# A nanobody against an AraC/XylS-type helix-turn-helix protein

Target, an HTH araC/xylS-type domain-containing protein from the PVC group: MTSYGINDNEKSAFAGCSPLRPDTKIRHVEIVARLVERIHQQPGFFQRRGDIAFEALMSPAHFTRVFKSVTGQTPQNHLTEAKKQHSCELLGNPNLRIKQISARCGFVNQNHFSAWFKKQTGQSPSQFRAALRRI

Starting nanobody, numbered sequentially along its chain: QVQLVESGGGLVQAGGSLRLSCGASGTFGYILSMGWYRQASGKQRELVASILLNVLIKYADSVKGRFTISRDNAKNTVYLQMNSLKPEDTAVYYCKARGVSYSGTYDYWGQGTQVTVSS

In silico complex, binder last:
């Protein structure tokens, strides 16, 4: 690996704020990239941003600023979207019971998962699965 | 299953410009990075440019200052603006995307588009 650059479209200016040094910014992007990968591979491992911040060895407030500067989203919103995407993918597999999907996504029980999923998508997990089959 | 479709290749005179684009379609989880590789006849495929999380850009030293990569995350599309083209830039250019999902991390490749730079 010979060189790195910062995307010019990601420039940010606050009055009185100094930008991070390039090597610090590269380190932050690398940390965030690994955590994004882990969030999408194991979304059930993380319950809230504090769990993710712990993995980054940062305070929750500092981590939120770093994560948002790199991804454009808060860690909590990113985790919620990752869990939604993951549960939708698993619901497309008819061999997985909704109870199993609930556990893989890190919910205490199927009832909590179903309520959460309906809040996020407008449909229960069973309704969502049935709709996939009609397509 | 992800399909990457490149466009924008062709024949151009030295000193000219081309703009490549590559769109991703299909089911691919979260696209962590996108980029461009090239392979000249008889040579190994090499990185040209990549962009990670819309923030970290990497260029091959041979194209730095002449090529610009950009990404439209909403469309899952990556672009390569190639200026000041040289005969040694002649190659097949491949789009690459790295996606992450529950089942793992996967690299996806396009079929390639020919860029030929005449002197």
């Amino acid at each position: 690996m010979t060189s790195y650059g910062i995307n010019d479209n990601e420039k940010s200016a606050f009055a009185g704020c100094s930008p991070l040094r390039p090597d610090t910014k590269i380190r932050h992007v690398e940390i965030v990239a690994r955590l994004v990968e882990r969030i999408h591979q194991q979304p059930g491992f993380f319950q809230r941003r504090g769990d993710i911040a712990f993995e980054a060895l940062m305070s929750p407030a500092h981590f939120t600023r770093v994560f948002k500067s790199v991804t454009g989203q808060t860690p909590q919103n990113h985790l919620t979207e990752a869990k939604k995407q993951h549960s939708c993918e698993l619901l497309g597999n008819p061999n997985l019971r909704i109870k199993q999907i609930s556990a893989r996504c890190g919910f205490v029980n199927q009832n909590h998962f179903s309520a959460w999923f309906k809040k996020q998508t407008g449909q229960s997990p069973s309704q969502f699965r049935a709709a996939l089959r009609r397509i | 299953q992800v399909q990457l479709v490149e466009s924008g290749g062709g024949l151009v005179q030295a000193g000219g410009s081309l703009r490549l684009s590559c769109g991703a379609s299909g089911t691919f989880g979260y696209i962590l990075s996108m980029g461009w590789y090239r392979q000249a006849s008889g040579k190994q495929r090499e990185l040209v440019a990549s962009i990670l999380l819309n923030v970290l850009i990497k260029y091959a030293d041979s194209v730095k200052g002449r090529f610009t990569i950009s990404r439209d995350n909403a469309k899952n599309t990556v672009y390569l603006q190639m200026n000041s083209l040289k005969p040694e830039d002649t190659a097949v250019y491949y789009c690459k995307a790295r996606g992450v999902s529950y089942s793992g991390t996967y690299d996806y490749w396009g079929q390639g588009t020919q860029v030929t730079v005449s002197s």

Nothing here is measured: every structure and every effect on binding is a prediction.

## CDR3 and its neighbors

We begin with Gly29→Asp and Val100→Phe. In the binder, Gly29 grazes target Gln85 and Glu89, while Val100 rests against target Glu37, His40 and Gln41. Judged against the template (the best design so far, which changes only when a variant beats it), the predicted effect is a reduction in binding. No reliable pose emerges. The aspartate may repel Glu89, or the ring may be too bulky for the valine's site.

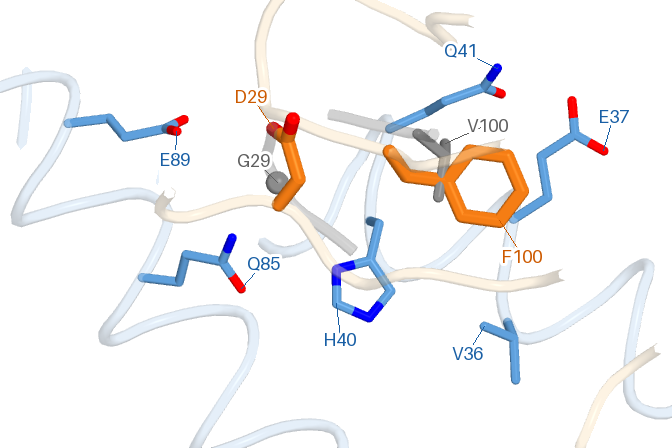
Val100→Phe and Gly29→Asp near target Glu37, His40, Gln41, Gln85 and Glu89, with old side chains gray, new ones orange and target residues blue. Dashes in these pictures mark polar contacts in a single prediction; the description keeps to bonds found in a majority of the models.

Val100→His and Thr105→His alter that same valine and a threonine that hydrogen-bonds to target Glu37 and Gln41. Predicted affinity goes down, and the pose is again uncertain. This helix face may favor compact side chains over rings.

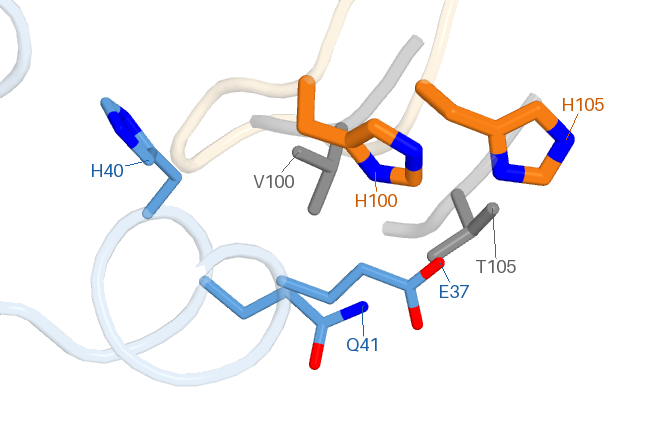
Val100→His and Thr105→His beside target Glu37, His40 and Gln41.

## CDR2 and the flanking loops

Ile51→Leu and Lys58→Gly replace residues with only faint contacts, the first with target Asn7 and the second with target Thr2 and Ser3. Placed in the template, they leave predicted binding about where it was. The pose shifts: binder Ser50 and Leu52 meet target Phe14, while binder Asn54 and Val55 lose their backbone bonds to target Asn7. The gains and losses plausibly cancel, and the template stays.

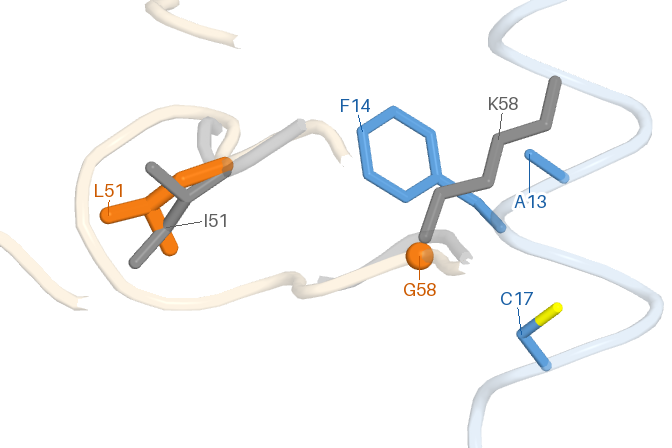
Lys58→Gly and Ile51→Leu near target Ala13, Phe14 and Cys17, with the old binder laid onto the new pose.

Next come Leu32→Pro, Leu53→Gly and Gly99→Leu. Binder Leu32 lies against target Ala33 and Val36, and binder Leu53 against target Val32, Ala33 and Val70; Gly99 has no stable partner. Modelled binding deteriorates sharply, with no dependable pose. Proline could distort CDR1, or leucine could crowd the base of CDR3, but the causes cannot be separated.

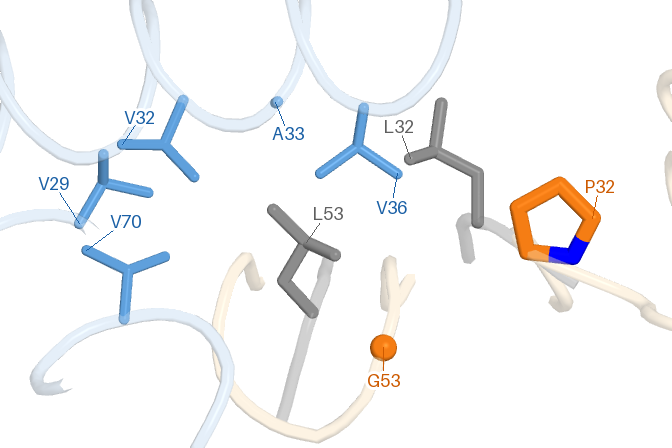
Leu53→Gly and Leu32→Pro with target Val29, Val32, Ala33, Val36 and Val70.

Consider Leu56→His with Tyr102→Ile. The leucine nestles among target Tyr4, Ile26 and Val29. The tyrosine touches target His86, hydrogen-bonds to target Arg104 and pairs its backbone with that of target His40. If the binder takes on both substitutions, its engagement is expected to be roughly preserved. His56 retains only Val29, and CDR2 loses backbone bonds to target Gly5 and Asn7. Ile102 keeps the His40 bond and reaches target Leu90, which may compensate. The template is unchanged.

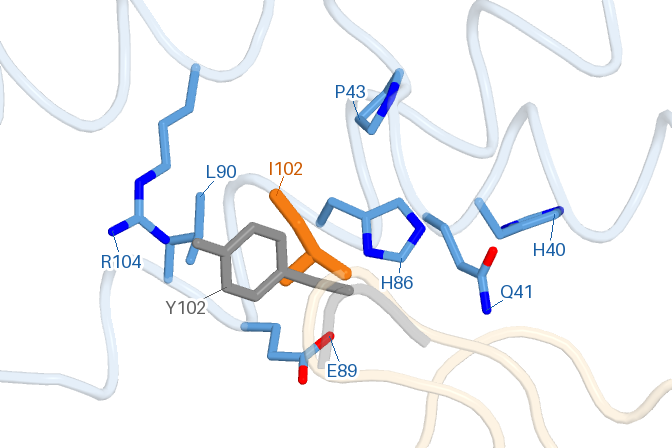
Tyr102→Ile among target His40, Gln41, Pro43, His86, Glu89, Leu90 and Arg104.

Tyr59→His changes a residue that skims target Thr2 and Ser3, and Ser103→Arg one with no steady contact. The computed effect on binding is an improvement, so this variant becomes the template. His59 forms a backbone-to-backbone hydrogen bond with Ser3, while binder Lys64 loses its own bond to that serine. Arg103 has no settled partner in this model, and the contacts do not clearly explain the gain.

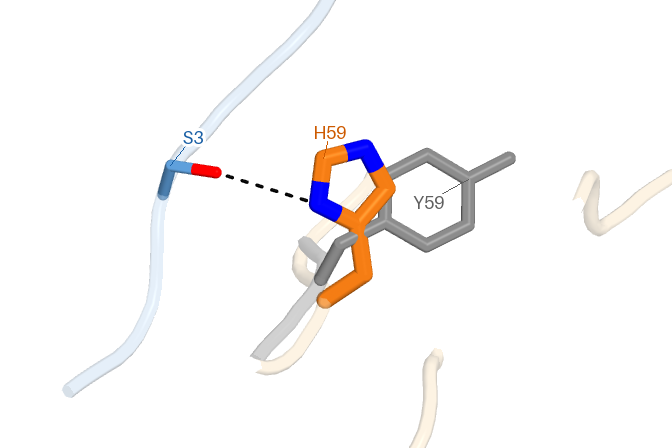
Tyr59→His beside target Ser3.

The next variant combines Leu32→Val, Lys58→Gly and Ser101→Arg. In the template, Leu32 touches target Val36, Lys58 leans on target Tyr4, and Ser101 brushes target His40, Gln41 and Glu89. Predicted affinity drops steeply, and no pose is trustworthy. Gly58 appeared earlier without net harm, so the valine's shorter reach and the arginine's bulk are likelier causes.

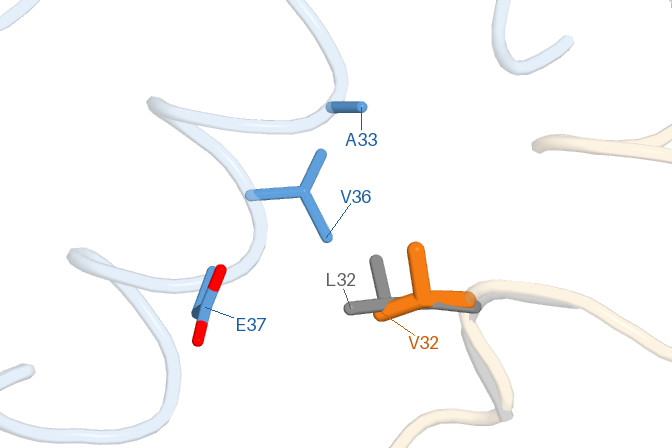
Leu32→Val near target Ala33, Val36 and Glu37, with the variant laid onto the earlier design's pose.

Asn54→Leu is made alone. The asparagine hydrogen-bonds to target Asn7 through both its backbone and its side chain. The substitution shifts predicted binding favorably and joins the template. Leu54 keeps the backbone bond to Asn7, adds one to target Val70, and lies against Val70 and its neighbor Thr71. Binder Gly29 also gains a backbone bond to target Gln85. Trading an exposed polar bond, for which water competes, for nonpolar contact probably helps.

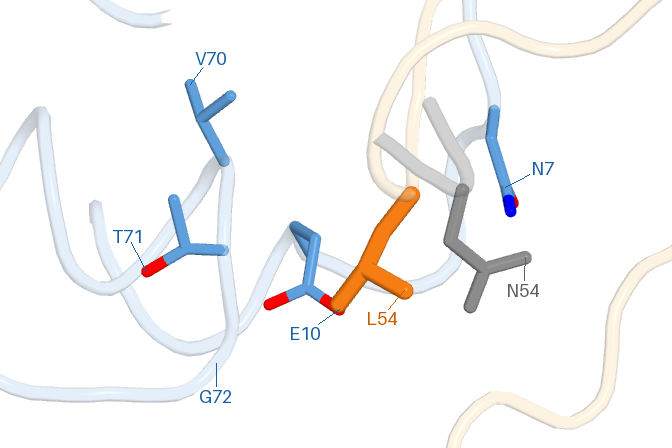
Asn54→Leu with target Asn7, Glu10, Val70, Thr71 and Gly72.

Leu56→Glu and Thr105→Pro affect the binder's contact with target Tyr4, Ile26 and Val29 and its hydrogen bonds to target Glu37 and Gln41. Modelled binding deteriorates greatly, leaving no credible pose. Both could contribute: burying a carboxylate among nonpolar groups is costly, and proline has neither a hydroxyl nor a backbone NH to donate.

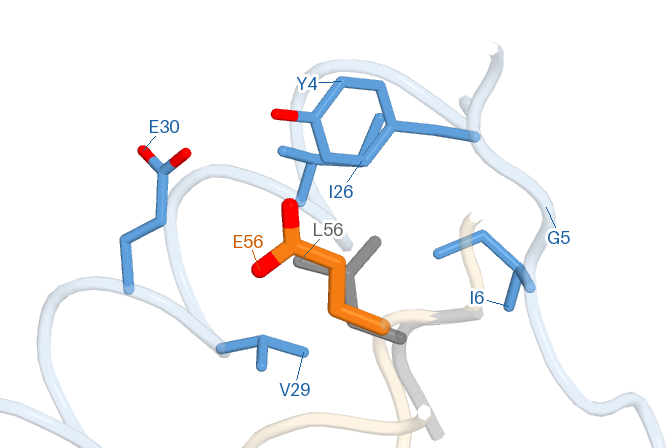
Leu56→Glu near target Tyr4, Gly5, Ile6, Ile26, Val29 and Glu30, with the variant laid onto the earlier design's pose.

Now take Phe28→His, Leu53→Trp and Val55→Arg. Phe28 just reaches target Gln85, and Leu53 sits against target Val32, Ala33 and Val70. Val55 touches target Val29 and Val70 and bonds by its backbone to target Asn7. With these substitutions, engagement is expected to be severely impaired. The binder cannot be placed with confidence, perhaps because a large indole and a charged side chain fit poorly on a patch shaped by small nonpolar residues.

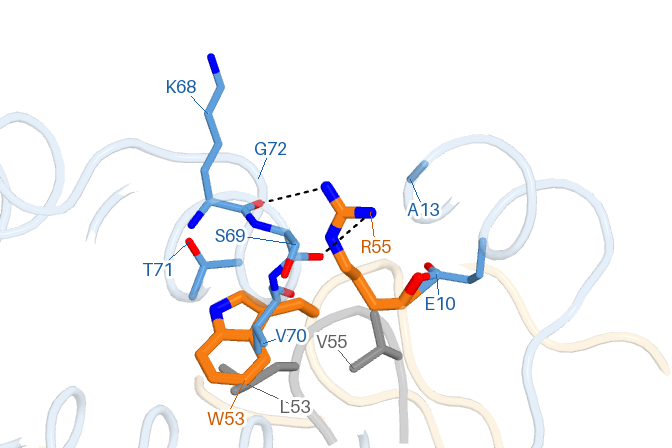
Val55→Arg and Leu53→Trp with target Glu10, Ala13, Lys68, Ser69, Val70, Thr71 and Gly72.

## Position 102 and the rest of the binding face

This variant carries Tyr30→Phe, Leu52→Lys and Tyr102→His. Tyr30 contacts target Val36, His40 and His78, and Leu52 covers target Val29 and Ala33. Tyr102 holds its backbone bond to target His40 and lies along target His86, Glu89 and Leu90. The predicted effect is a large reduction in binding. Phe30 keeps the tyrosine's partners, and His102 gives up Leu90 but hydrogen-bonds to His86. Lys52 exchanges its nonpolar contacts for a salt bridge with target Glu30. That is the likeliest cost, since an exposed ion pair often fails to repay lost hydrophobic burial.

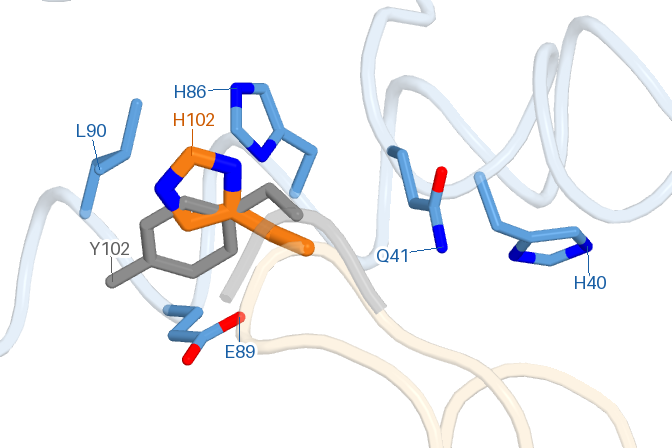
Tyr102→His with target His40, Gln41, His86, Glu89 and Leu90.

Ser101→Val and Tyr102→Glu change that tyrosine again, along with a serine that lightly contacts target His40 and Gln41. Predicted affinity falls. Val101 remains peripheral. Glu102 hydrogen-bonds to target His86 and forms a salt bridge with target Arg104, but loses the His40 backbone bond and the contacts with Glu89 and Leu90. The backbone bond may matter more than the new ion pair, as both isoleucine and histidine retain it.

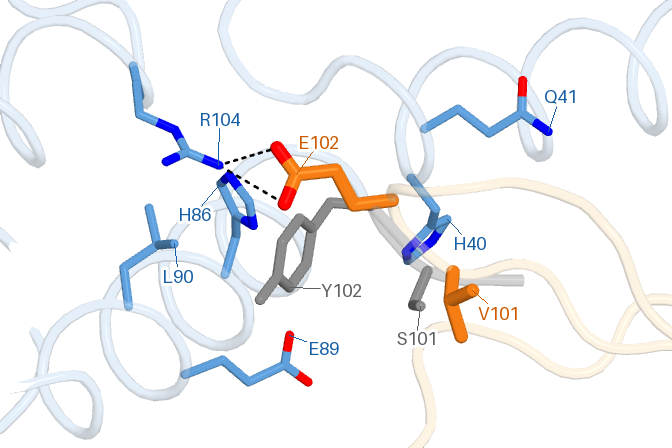
Tyr102→Glu and Ser101→Val with target His40, Gln41, His86, Glu89, Leu90 and Arg104.

Leu53→Gly removes the side chain facing target Val32, Ala33 and Val70, while Tyr102→His revisits the site by target His40 and His86. Together they leave computed binding essentially where it was, and neither is adopted here. His102 keeps the His40 backbone bond and hydrogen-bonds to target His86 and Glu89. Gly53 scarcely reaches Val70, but CDR2 rearranges, bringing binder Val55 against target Ile6 and Ser69. Both substitutions seem tolerable, which suggests that their companions caused the earlier large losses.

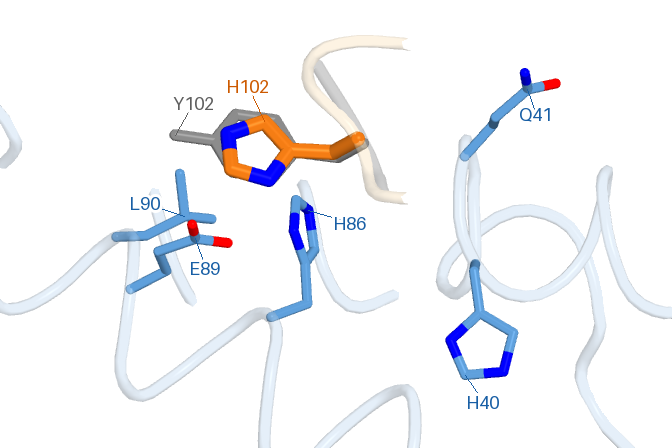
Tyr102→His among target His40, Gln41, His86, Glu89 and Leu90.

## Side chains along the target's helices

Leu32→Ala and Leu56→Gly shorten two leucines, one against target Ala33, Val36 and Glu37, the other against target Tyr4, Ile26 and Val29. Relative to the template, predicted binding deteriorates sharply. No convincing pose remains, probably because nonpolar contact is stripped from separate loops at once.

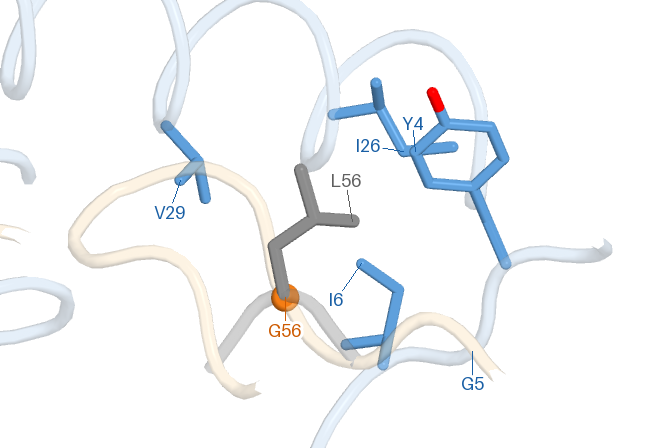
Leu56→Gly near target Tyr4, Gly5, Ile6, Ile26 and Val29, with the variant laid onto the earlier design's pose.

Tyr30→Phe, Leu53→Gly and Gly99→Asn come together next. Tyr30 meets target Val36, His40 and His78, Leu53 meets target Val32, Ala33 and Val70, and Gly99 has no lasting contact. If the binder takes on all three, its engagement is predicted to be enhanced, and they enter the template. Phe30 adds target Thr71 to its partners, while Asn99 finds none. Gly53 only grazes the target, and binder Leu54 moves its backbone bond from target Val70 to Ser69. Losing the hydroxyl may let the ring settle closer, and glycine may free CDR2 to adjust, but no single substitution can be credited.

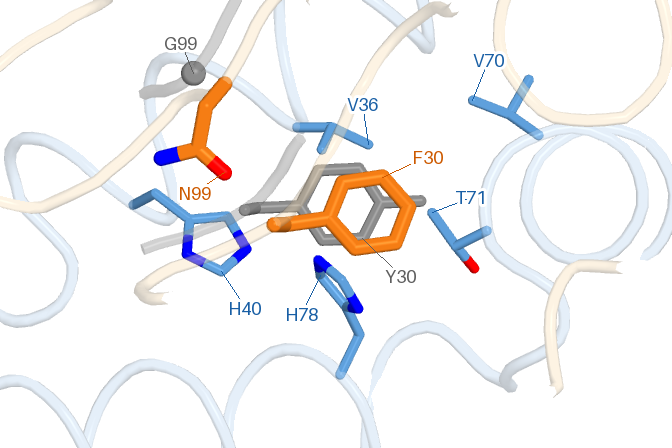
Tyr30→Phe and Gly99→Asn with target Val36, His40, Val70, Thr71 and His78.

Leu54→Val, Ile57→Phe and Val100→Ala follow. Leu54 touches target Glu10 and makes backbone bonds to target Asn7 and Ser69. Ile57 touches Asn7 and bonds to the backbone of target Gly5, and Val100 contacts target Glu37 and His40. The modelled effect on binding is a reduction. Phe57 broadens its contact to target Gly5 and Ile6, but Val54 keeps only the Asn7 bond and Ala100 loses His40. The shortened side chains probably give up more than the ring adds.

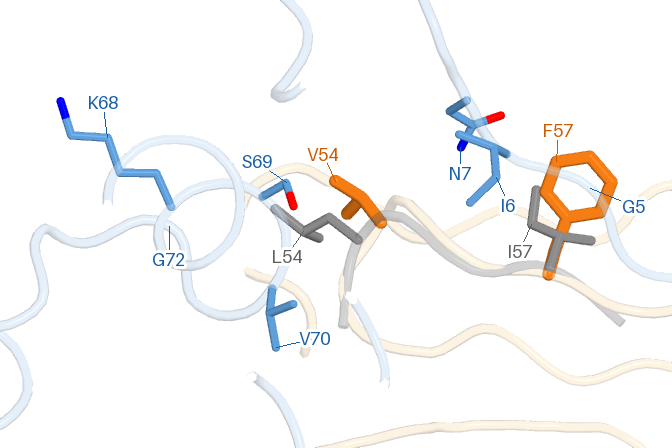
Ile57→Phe and Leu54→Val with target Gly5, Ile6, Asn7, Lys68, Ser69, Val70 and Gly72.

Phe30→Tyr restores the hydroxyl on the ring contacting target Val36, His40, Thr71 and His78. Arg103→Asp reverses a charge that, in this template, forms a salt bridge with target Glu89. Predicted affinity goes down. Tyr30 loses Thr71, and Asp103 has no steady contact. Either loss could matter, and an acidic residue is a poor partner for Glu89.

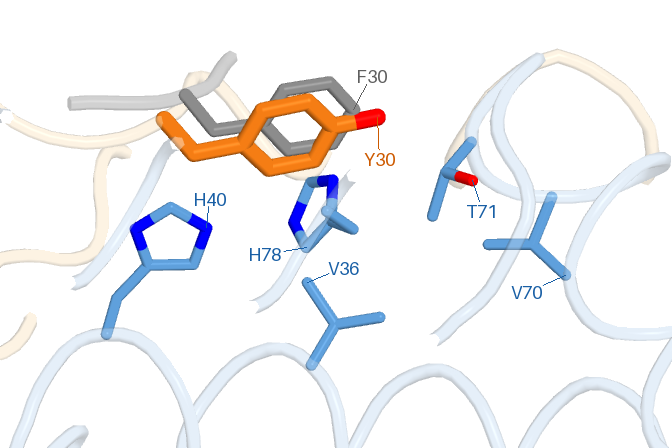
Phe30→Tyr with target Val36, His40, Val70, Thr71 and His78.

Val55→Ile is paired with Lys58→Thr. Val55 touches target Ile6, Glu10, Val29, Ser69 and Val70 and bonds to the backbone of target Asn7; Lys58 rests on target Tyr4. Placed in the template, the pair shifts computed binding favorably and is kept. Ile55 contacts target Lys25, Val29 and Val70, while Thr58 has no stable partner. Binder Leu54 regains its Val70 backbone bond, and binder Phe30 exchanges target Val36 and His40 for Gln73. Isoleucine may fill the space between the helices better, although its effect is not isolated.

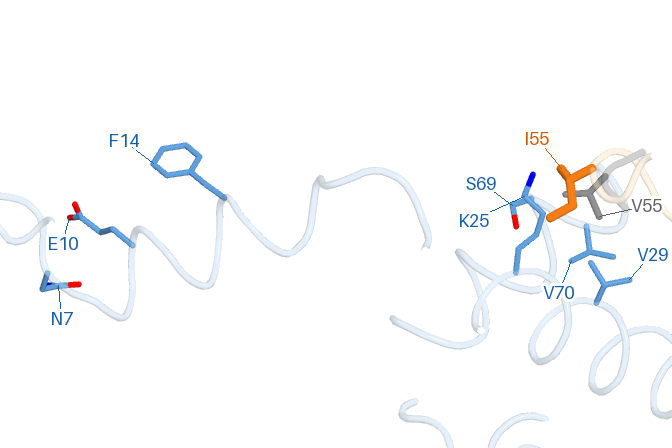
Val55→Ile with target Asn7, Glu10, Phe14, Lys25, Val29, Ser69 and Val70.

## What this target wants from a binder

That last variant is the best overall, with a confidently modelled interface and predicted binding far better than at the start. It carries Tyr30→Phe, Leu53→Gly, Asn54→Leu, Val55→Ile, Lys58→Thr, Tyr59→His, Gly99→Asn and Ser103→Arg.

Final sequence: QVQLVESGGGLVQAGGSLRLSCGASGTFGFILSMGWYRQASGKQRELVASILGLILITHADSVKGRFTISRDNAKNTVYLQMNSLKPEDTAVYYCKARNVSYRGTYDYWGQGTQVTVSS

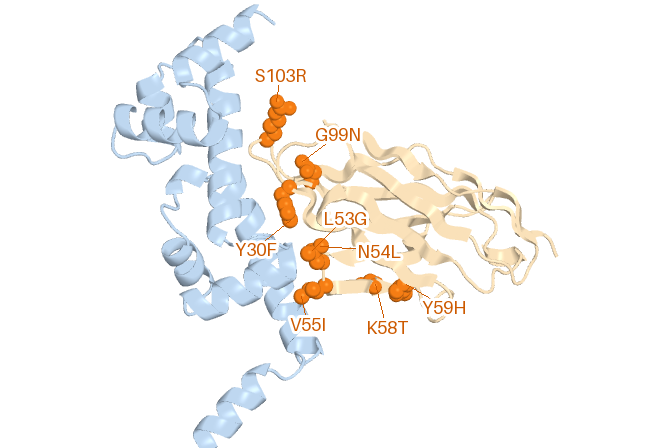
The final complex, with the target pale blue, the binder pale orange and side chains that differ from the start as orange spheres.

The predictions favor an aliphatic CDR2, with Leu52, Leu54, Ile55 and Leu56 covering target Ile26, Val29, Val70 and Thr71. Leucine at 54 has the most direct support, having been tested alone, and position 53 needs no side chain. In CDR1 they favor phenylalanine at 30, near target Thr71, Gln73 and His78, and a full-length leucine at 32 against target Ala33.

In CDR3 they favor compact Val100 against target Val36, Glu37 and His40, a hydrogen-bonding Thr105 for target Glu37, and a positive Arg103 for target Glu89. Position 102, beside target His86, appears to accept tyrosine, histidine or isoleucine.

What to avoid is less certain, because every loss involves combined substitutions. The predictions argue against charges at binder positions 52, 55 and 56, acids at 102 and 103, proline at 32 or 105, shorter side chains at 32 or 54, and either a ring or alanine at 100.